A protein surface that mixes small, greasy side chains with charged ones poses an awkward problem: a binder has to cover the nonpolar parts without stranding polar groups away from water. The site on this target, a GYD family protein from unclassified Betaproteobacteria, combined an alanine-rich helix, several charged residues and a hydrophobic stretch near the C-terminus.

The target sequence: MSTFVMLTHIDPEVLRNPHSYEELERRAMDAIHAQCPQVQWKSSYAVLGPNDYVDVFEAPDNETAAKVSALIRTHGRAHSEVWAATEWAKFKHMLHEMPA

The starting design, a 94-residue minibinder: SERLRREIARLQGLIADDRVERAELVAEADAVQAKLDAAEANGDKKSAKKYENELVRVFLKTILVEQRIYEYQFALFLAKYQLAKVEEAERHHH

All structures and outcomes here were computed by a predictive model, and none was measured.

The binder began with its second helix laid across the site. Its L55, V56, F59, L60, I63 and L64 covered the target helix from E63 to T74, while its F74, F77, L78 and Y81 met the target's F91, M94, L95 and M98. Every change below was to the binder, and each candidate was built on the best design so far.

Grafting F59D/K85M onto the starting design greatly loosened its predicted grip. F59 had rested against the target's A70, R73 and T74, and K85 had hydrogen bonded to the backbone of target M98. The candidate could not be placed reliably, and losing either the ring or the hydrogen bond donor might have been responsible.

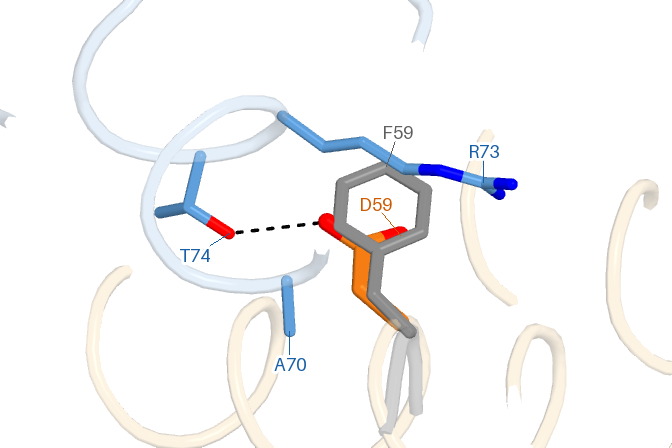
F59D is shown with the old side chain in gray, the new one in orange, and target A70, R73 and T74 in blue. The close-ups each come from a single predicted structure, whose polar contacts are dashed; the text counts only contacts that most of the models share.

The E52L/F74G/Q82L candidate was predicted to bind far less tightly than the start. The original side chains had supplied a salt bridge to target R27 and packing against target F91, M94 and M98. No dependable binding arrangement emerged. Leucine cannot form that bridge, and glycine may also have weakened the helix.

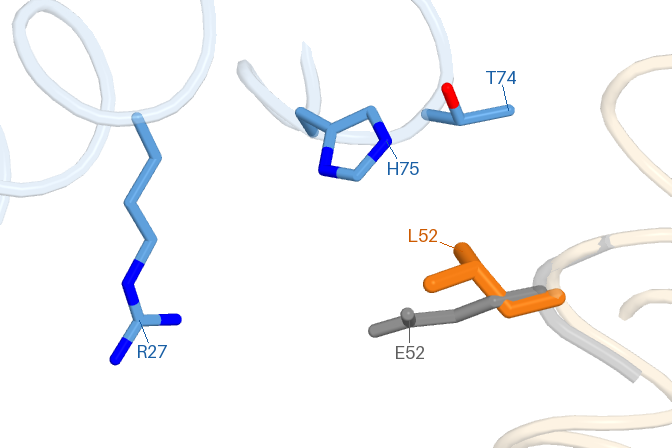
E52L is shown beside target R27, T74 and H75.

F59V/F74W came out as probably looser than the start in the model. Valine still reached the target's A70, R73 and T74, while tryptophan kept target F91 but lost M94. The larger ring may have fitted poorly, although valine could have shared the blame.

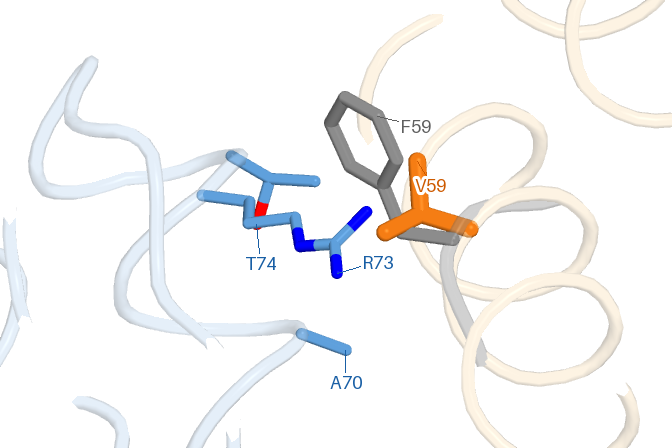
F59V appears with target A70, R73 and T74.

Introducing L60P/L64I sharply weakened the predicted hold. The two leucines had covered the target's E63, A66 and K67, and the model found no convincing placement for the candidate. Proline lacks the backbone hydrogen that a helix relies on, making it the likelier culprit, though it was not tested alone.

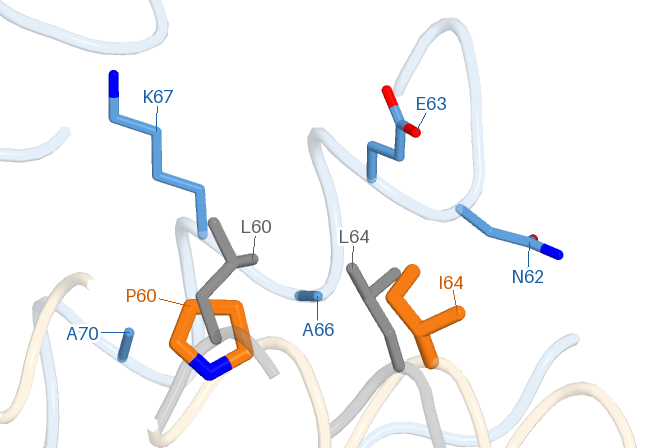
L60P/L64I is drawn with target N62, E63, A66, K67 and A70.

The E52L/E66N variant was expected to bind much more weakly than the start. Both glutamates had formed salt bridges, E52 with target R27 and E66 with target R73, and the new complex was too uncertain to interpret. Pairing with these arginines may have helped position the helix.

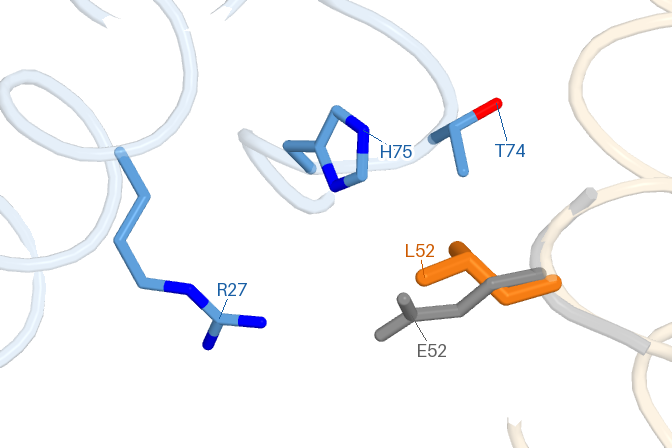
E52L is laid onto the earlier design's pose, with target R27, T74 and H75.

L55F/L60F/F74Y registered as far looser in the prediction. L55 had touched target T74, L60 had lain against target A66 and K67, and F74 had met target F91 and M94. Every replacement added bulk, so crowding was plausible, but there was no trustworthy arrangement in which to check.

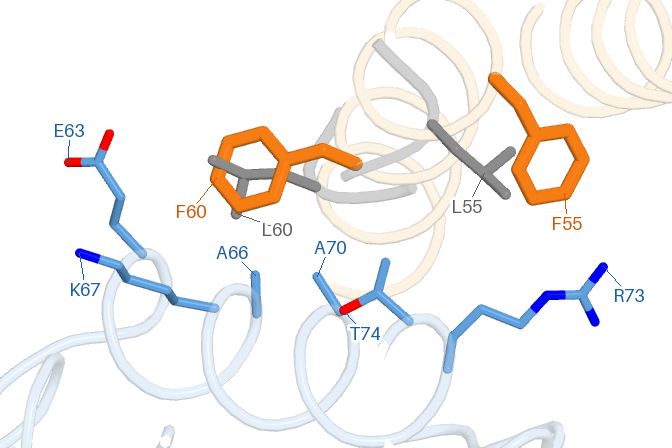
L55F and L60F appear with target E63, A66, K67, A70, R73 and T74.

Making F74R on its own improved the predicted grip. The phenylalanine's packing against target F91 and M94 gave way to a hydrogen bond from arginine to T86, in a target loop. A long, flexible side chain with a polar tip may have suited the edge of this hydrophobic patch. F74R was carried forward.

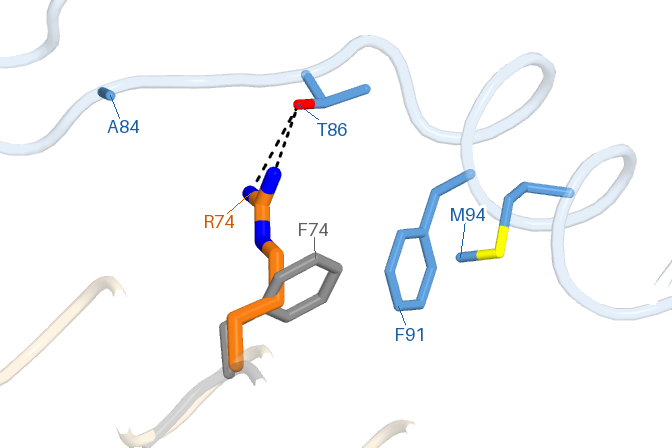
F74R is shown among target A84, T86, F91 and M94.

The F59M/E71R candidate was computed to bind far less tightly than this new best design. Methionine retained target A70 and R73 but lost T74, and arginine only grazed target N62, to which E71 had hydrogen bonded. Either loss could have mattered, and a new contact between binder F77 and target L95 did not compensate.

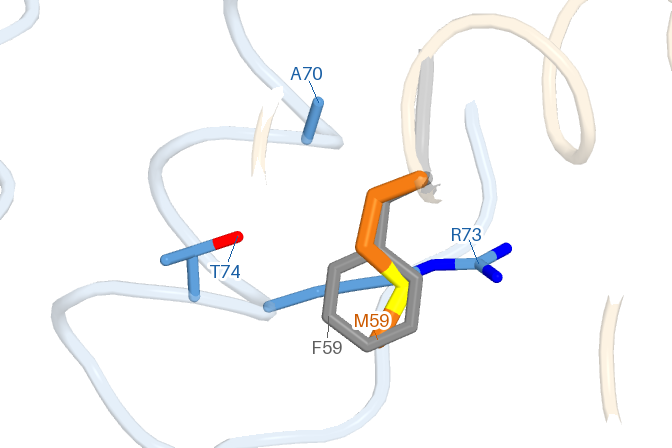
F59M is drawn beside target A70, R73 and T74.

For E40A/E52M/L64F, the forecast was much looser binding. E40, on the binder's first helix, had formed a salt bridge with target R77, L64 had touched target A66, and E52 had only skimmed the surface in this background. With no reliable complex, the effects of lost charge and added bulk could not be separated.

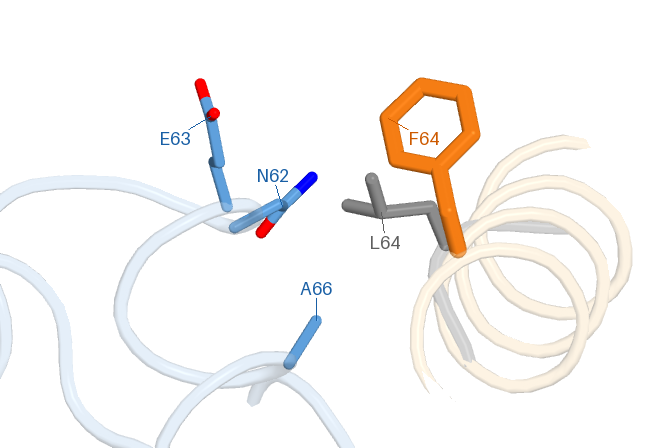
L64F appears with target N62, E63 and A66.

Adding F59N/I63V/A79V tightened the modelled grip, and all three changes were kept. Asparagine stayed against target A70 and R73 and turned the old packing on T74 into a hydrogen bond. V63 retained target A66, S69 and R73 while giving up A70, and position 79 made no lasting contact before or after. Binder E52 and F77 also gained packing against target H75 and L95, respectively. Giving the threonine a polar partner was a plausible benefit, but no change was isolated.

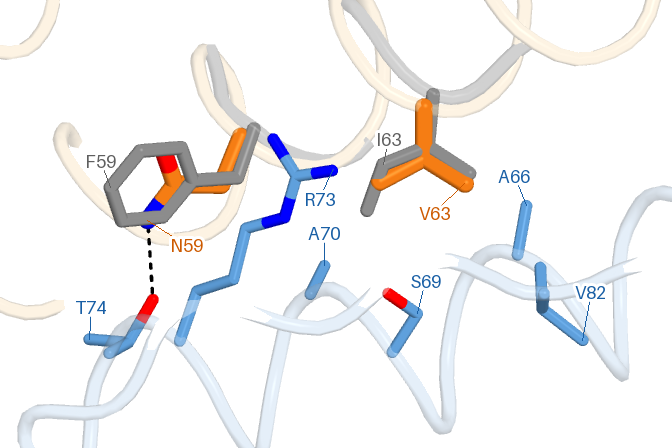
F59N and I63V are shown with target A66, S69, A70, R73, T74 and V82.

The E52Y/T62E/L64Y variant was predicted to bind far more weakly than the best design so far. Y52 kept a hydrogen bond to target H75 but lost the salt bridge to R27, and binder V56 slipped off target L71. Those losses may have outweighed a new salt bridge from E62 to target R73 and the wider reach of Y64, which added target E63 to A66.

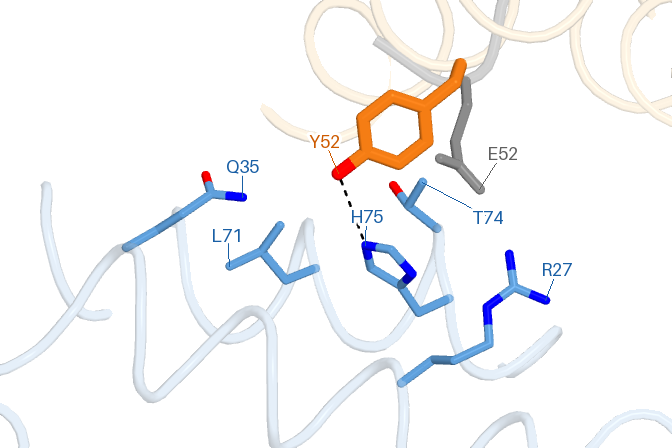
E52Y is drawn with target R27, Q35, L71, T74 and H75.

D37S/N59S/Q82F looked much looser in the model. The short serines lost the salt bridge from D37 to target R77 and the hydrogen bond from N59 to target T74. F82 spread beyond target M98 to P99 and A100, but binder Y81 and K85 lost their hold on M98. Broader packing apparently could not replace these specific contacts.

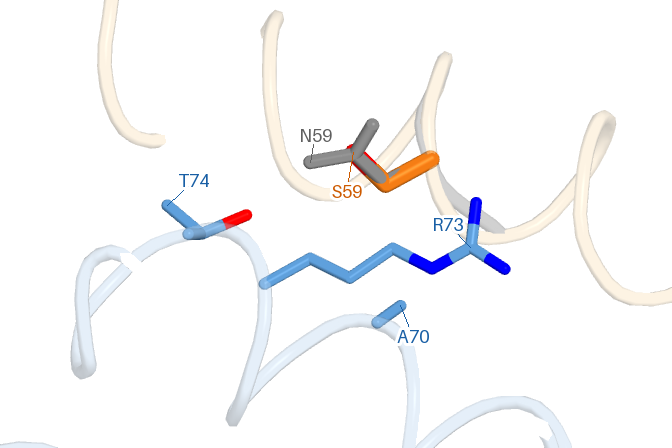
N59S appears beside target A70, R73 and T74.

Putting E7M/Q67N/K85E into the best design so far greatly reduced its predicted grip. Position 7 made no stable target contact either way, while shortening Q67 withdrew it from target N62. K85 had hydrogen bonded to the backbone of target L95 and M98, and glutamate, unable to donate such bonds, disengaged. Binder F77, L78 and V86 lost contacts too, suggesting that this end of the interface had loosened.

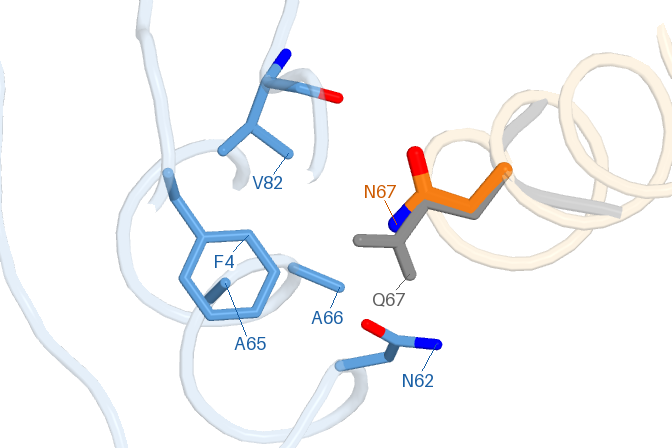
Q67N is shown with target F4, N62, A65, A66 and V82.

The Q67M/L76A candidate was expected to bind more tightly, and it became the best design so far. Where glutamine had rested only on target N62, methionine also reached F4 and A66, although binder F77 lost target L95. Position 76 had no persistent contact in either form. The flexible, nonpolar methionine therefore seemed the likelier source of the gain, though an indirect effect of L76A remained possible.

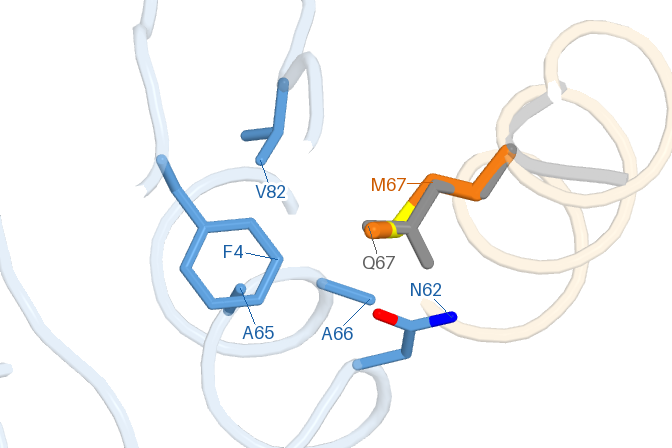
Q67M is shown with target F4, N62, A65, A66 and V82.

L64F/F77L was flagged by the model as probably looser. Position 64 traded target A66 for the charged E63, an unpromising partner for a phenyl ring, and the smaller L77 no longer reached target F91. Binder M67 gained target V82 and binder R74 hydrogen bonded to target T86, without making up the difference.

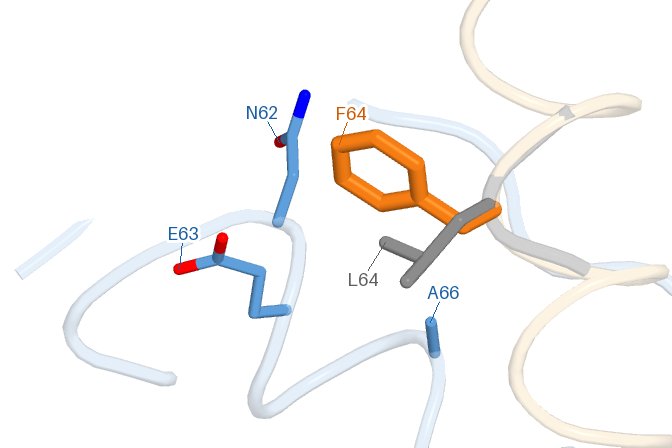
L64F is drawn beside target N62, E63 and A66.

Grafting on N59F/V63D loosened the predicted grip. The restored phenylalanine touched target T74 without hydrogen bonding to it. D63 replaced much of valine's packing with a salt bridge to target R73 and hydrogen bonds to target S69 and the A70 backbone. These looked attractive, but may not have repaid the cost of stripping water from a carboxylate.

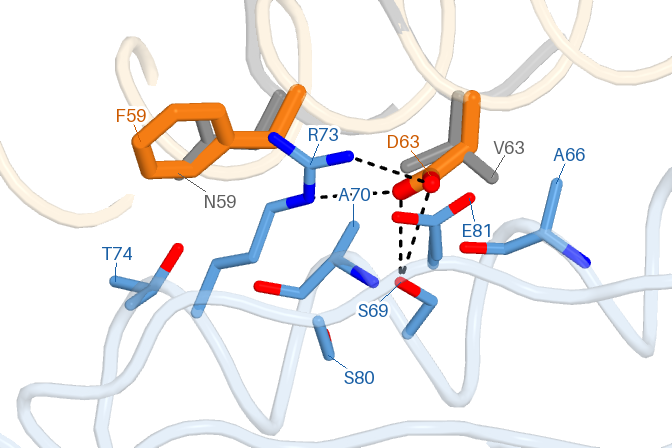
N59F/V63D appears with target A66, S69, A70, R73, T74, S80 and E81.

The E40F/L60M/L78A variant was computed to bind less tightly. Position 40 lost a glancing contact with target R77, while M60 kept target A66 and K67 and added E63. Alanine at 78 gave up target F91 and M94, keeping only M98, which binder Y81 no longer touched. Thinner coverage of that hydrophobic patch offered a reasonable explanation.

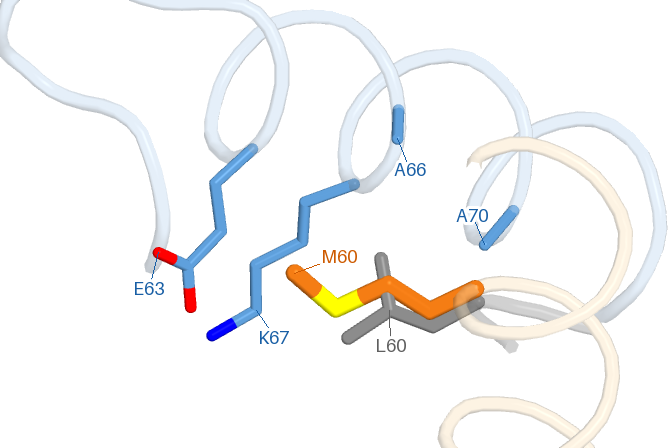
L60M is shown among target E63, A66, K67 and A70.

L60N/F77Q came out far looser in the prediction. Asparagine abandoned the leucine's contacts with target A66 and K67, whereas glutamine still lay against target F91, as F77 had. Both changes put polar amides where nonpolar packing had been, and either could have been costly.

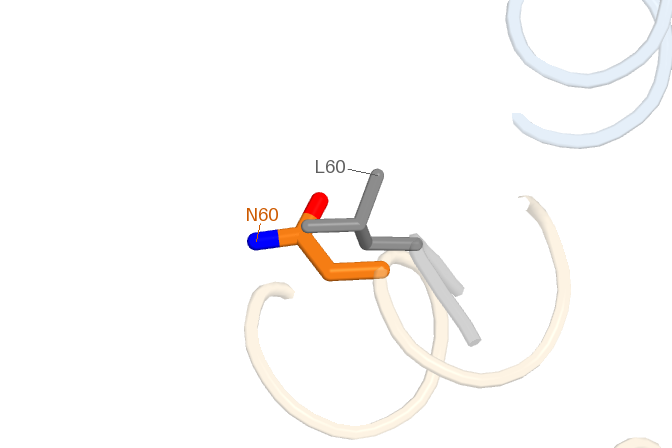
L60N is shown with the old binder laid onto the new pose and no target residue close enough to draw.

Introducing E71R alone left the predicted grip about the same, and the change was not kept. The hydrogen bond to target N62 dwindled to a faint touch, so that bond appeared dispensable. This pointed toward F59M as the trouble in the earlier F59M/E71R candidate, although the surrounding sequence had since changed.

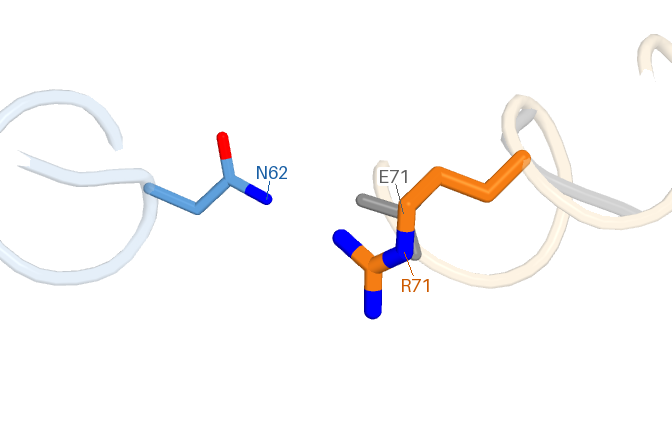
E71R is drawn beside target N62.

The best design overall was the one completed by Q67M/L76A. It carried F59N/I63V/Q67M/F74R/L76A/A79V and was predicted to bind far better than the start, with a confidently modelled interface.

Its sequence: SERLRREIARLQGLIADDRVERAELVAEADAVQAKLDAAEANGDKKSAKKYENELVRVNLKTVLVEMRIYEYQRAAFLVKYQLAKVEEAERHHH

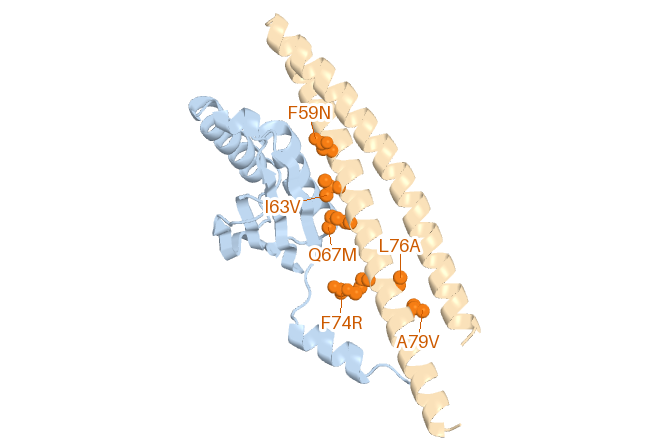
The whole final complex is shown with the target in pale blue, the binder in pale orange and side chains that differ from the start as orange spheres.

The predictions favored a long binder helix with modestly sized side chains facing the target's alanine-rich stretch. That meant leucines at binder positions 60 and 64, valine at 63, methionine at 67 reaching toward target F4, and asparagine at 59 hydrogen bonding to target T74. Against the target's C-terminal patch, they favored substantial hydrophobic residues, namely binder F77, L78 and Y81. Beside these, arginine at 74 was the only improvement isolated by a single change. It ended up lying against target F91, so its intermittent hydrogen bond to T86 may not have been the whole reason.

Around this core, the preferred design paired binder D37, E52 and E66 with target R77, R27 and R73, respectively, and kept binder K85 as a donor to the target backbone. Binder position 71 tolerated a charge reversal. The predictions disfavored candidates with proline or glycine in the binding helix, aromatic rings at 60 or 64, aspartate at 59 or 63, an uncharged residue at 52, or smaller side chains at 77 and 78. Because those changes all came bundled with others, each remained a caution rather than a firm rule.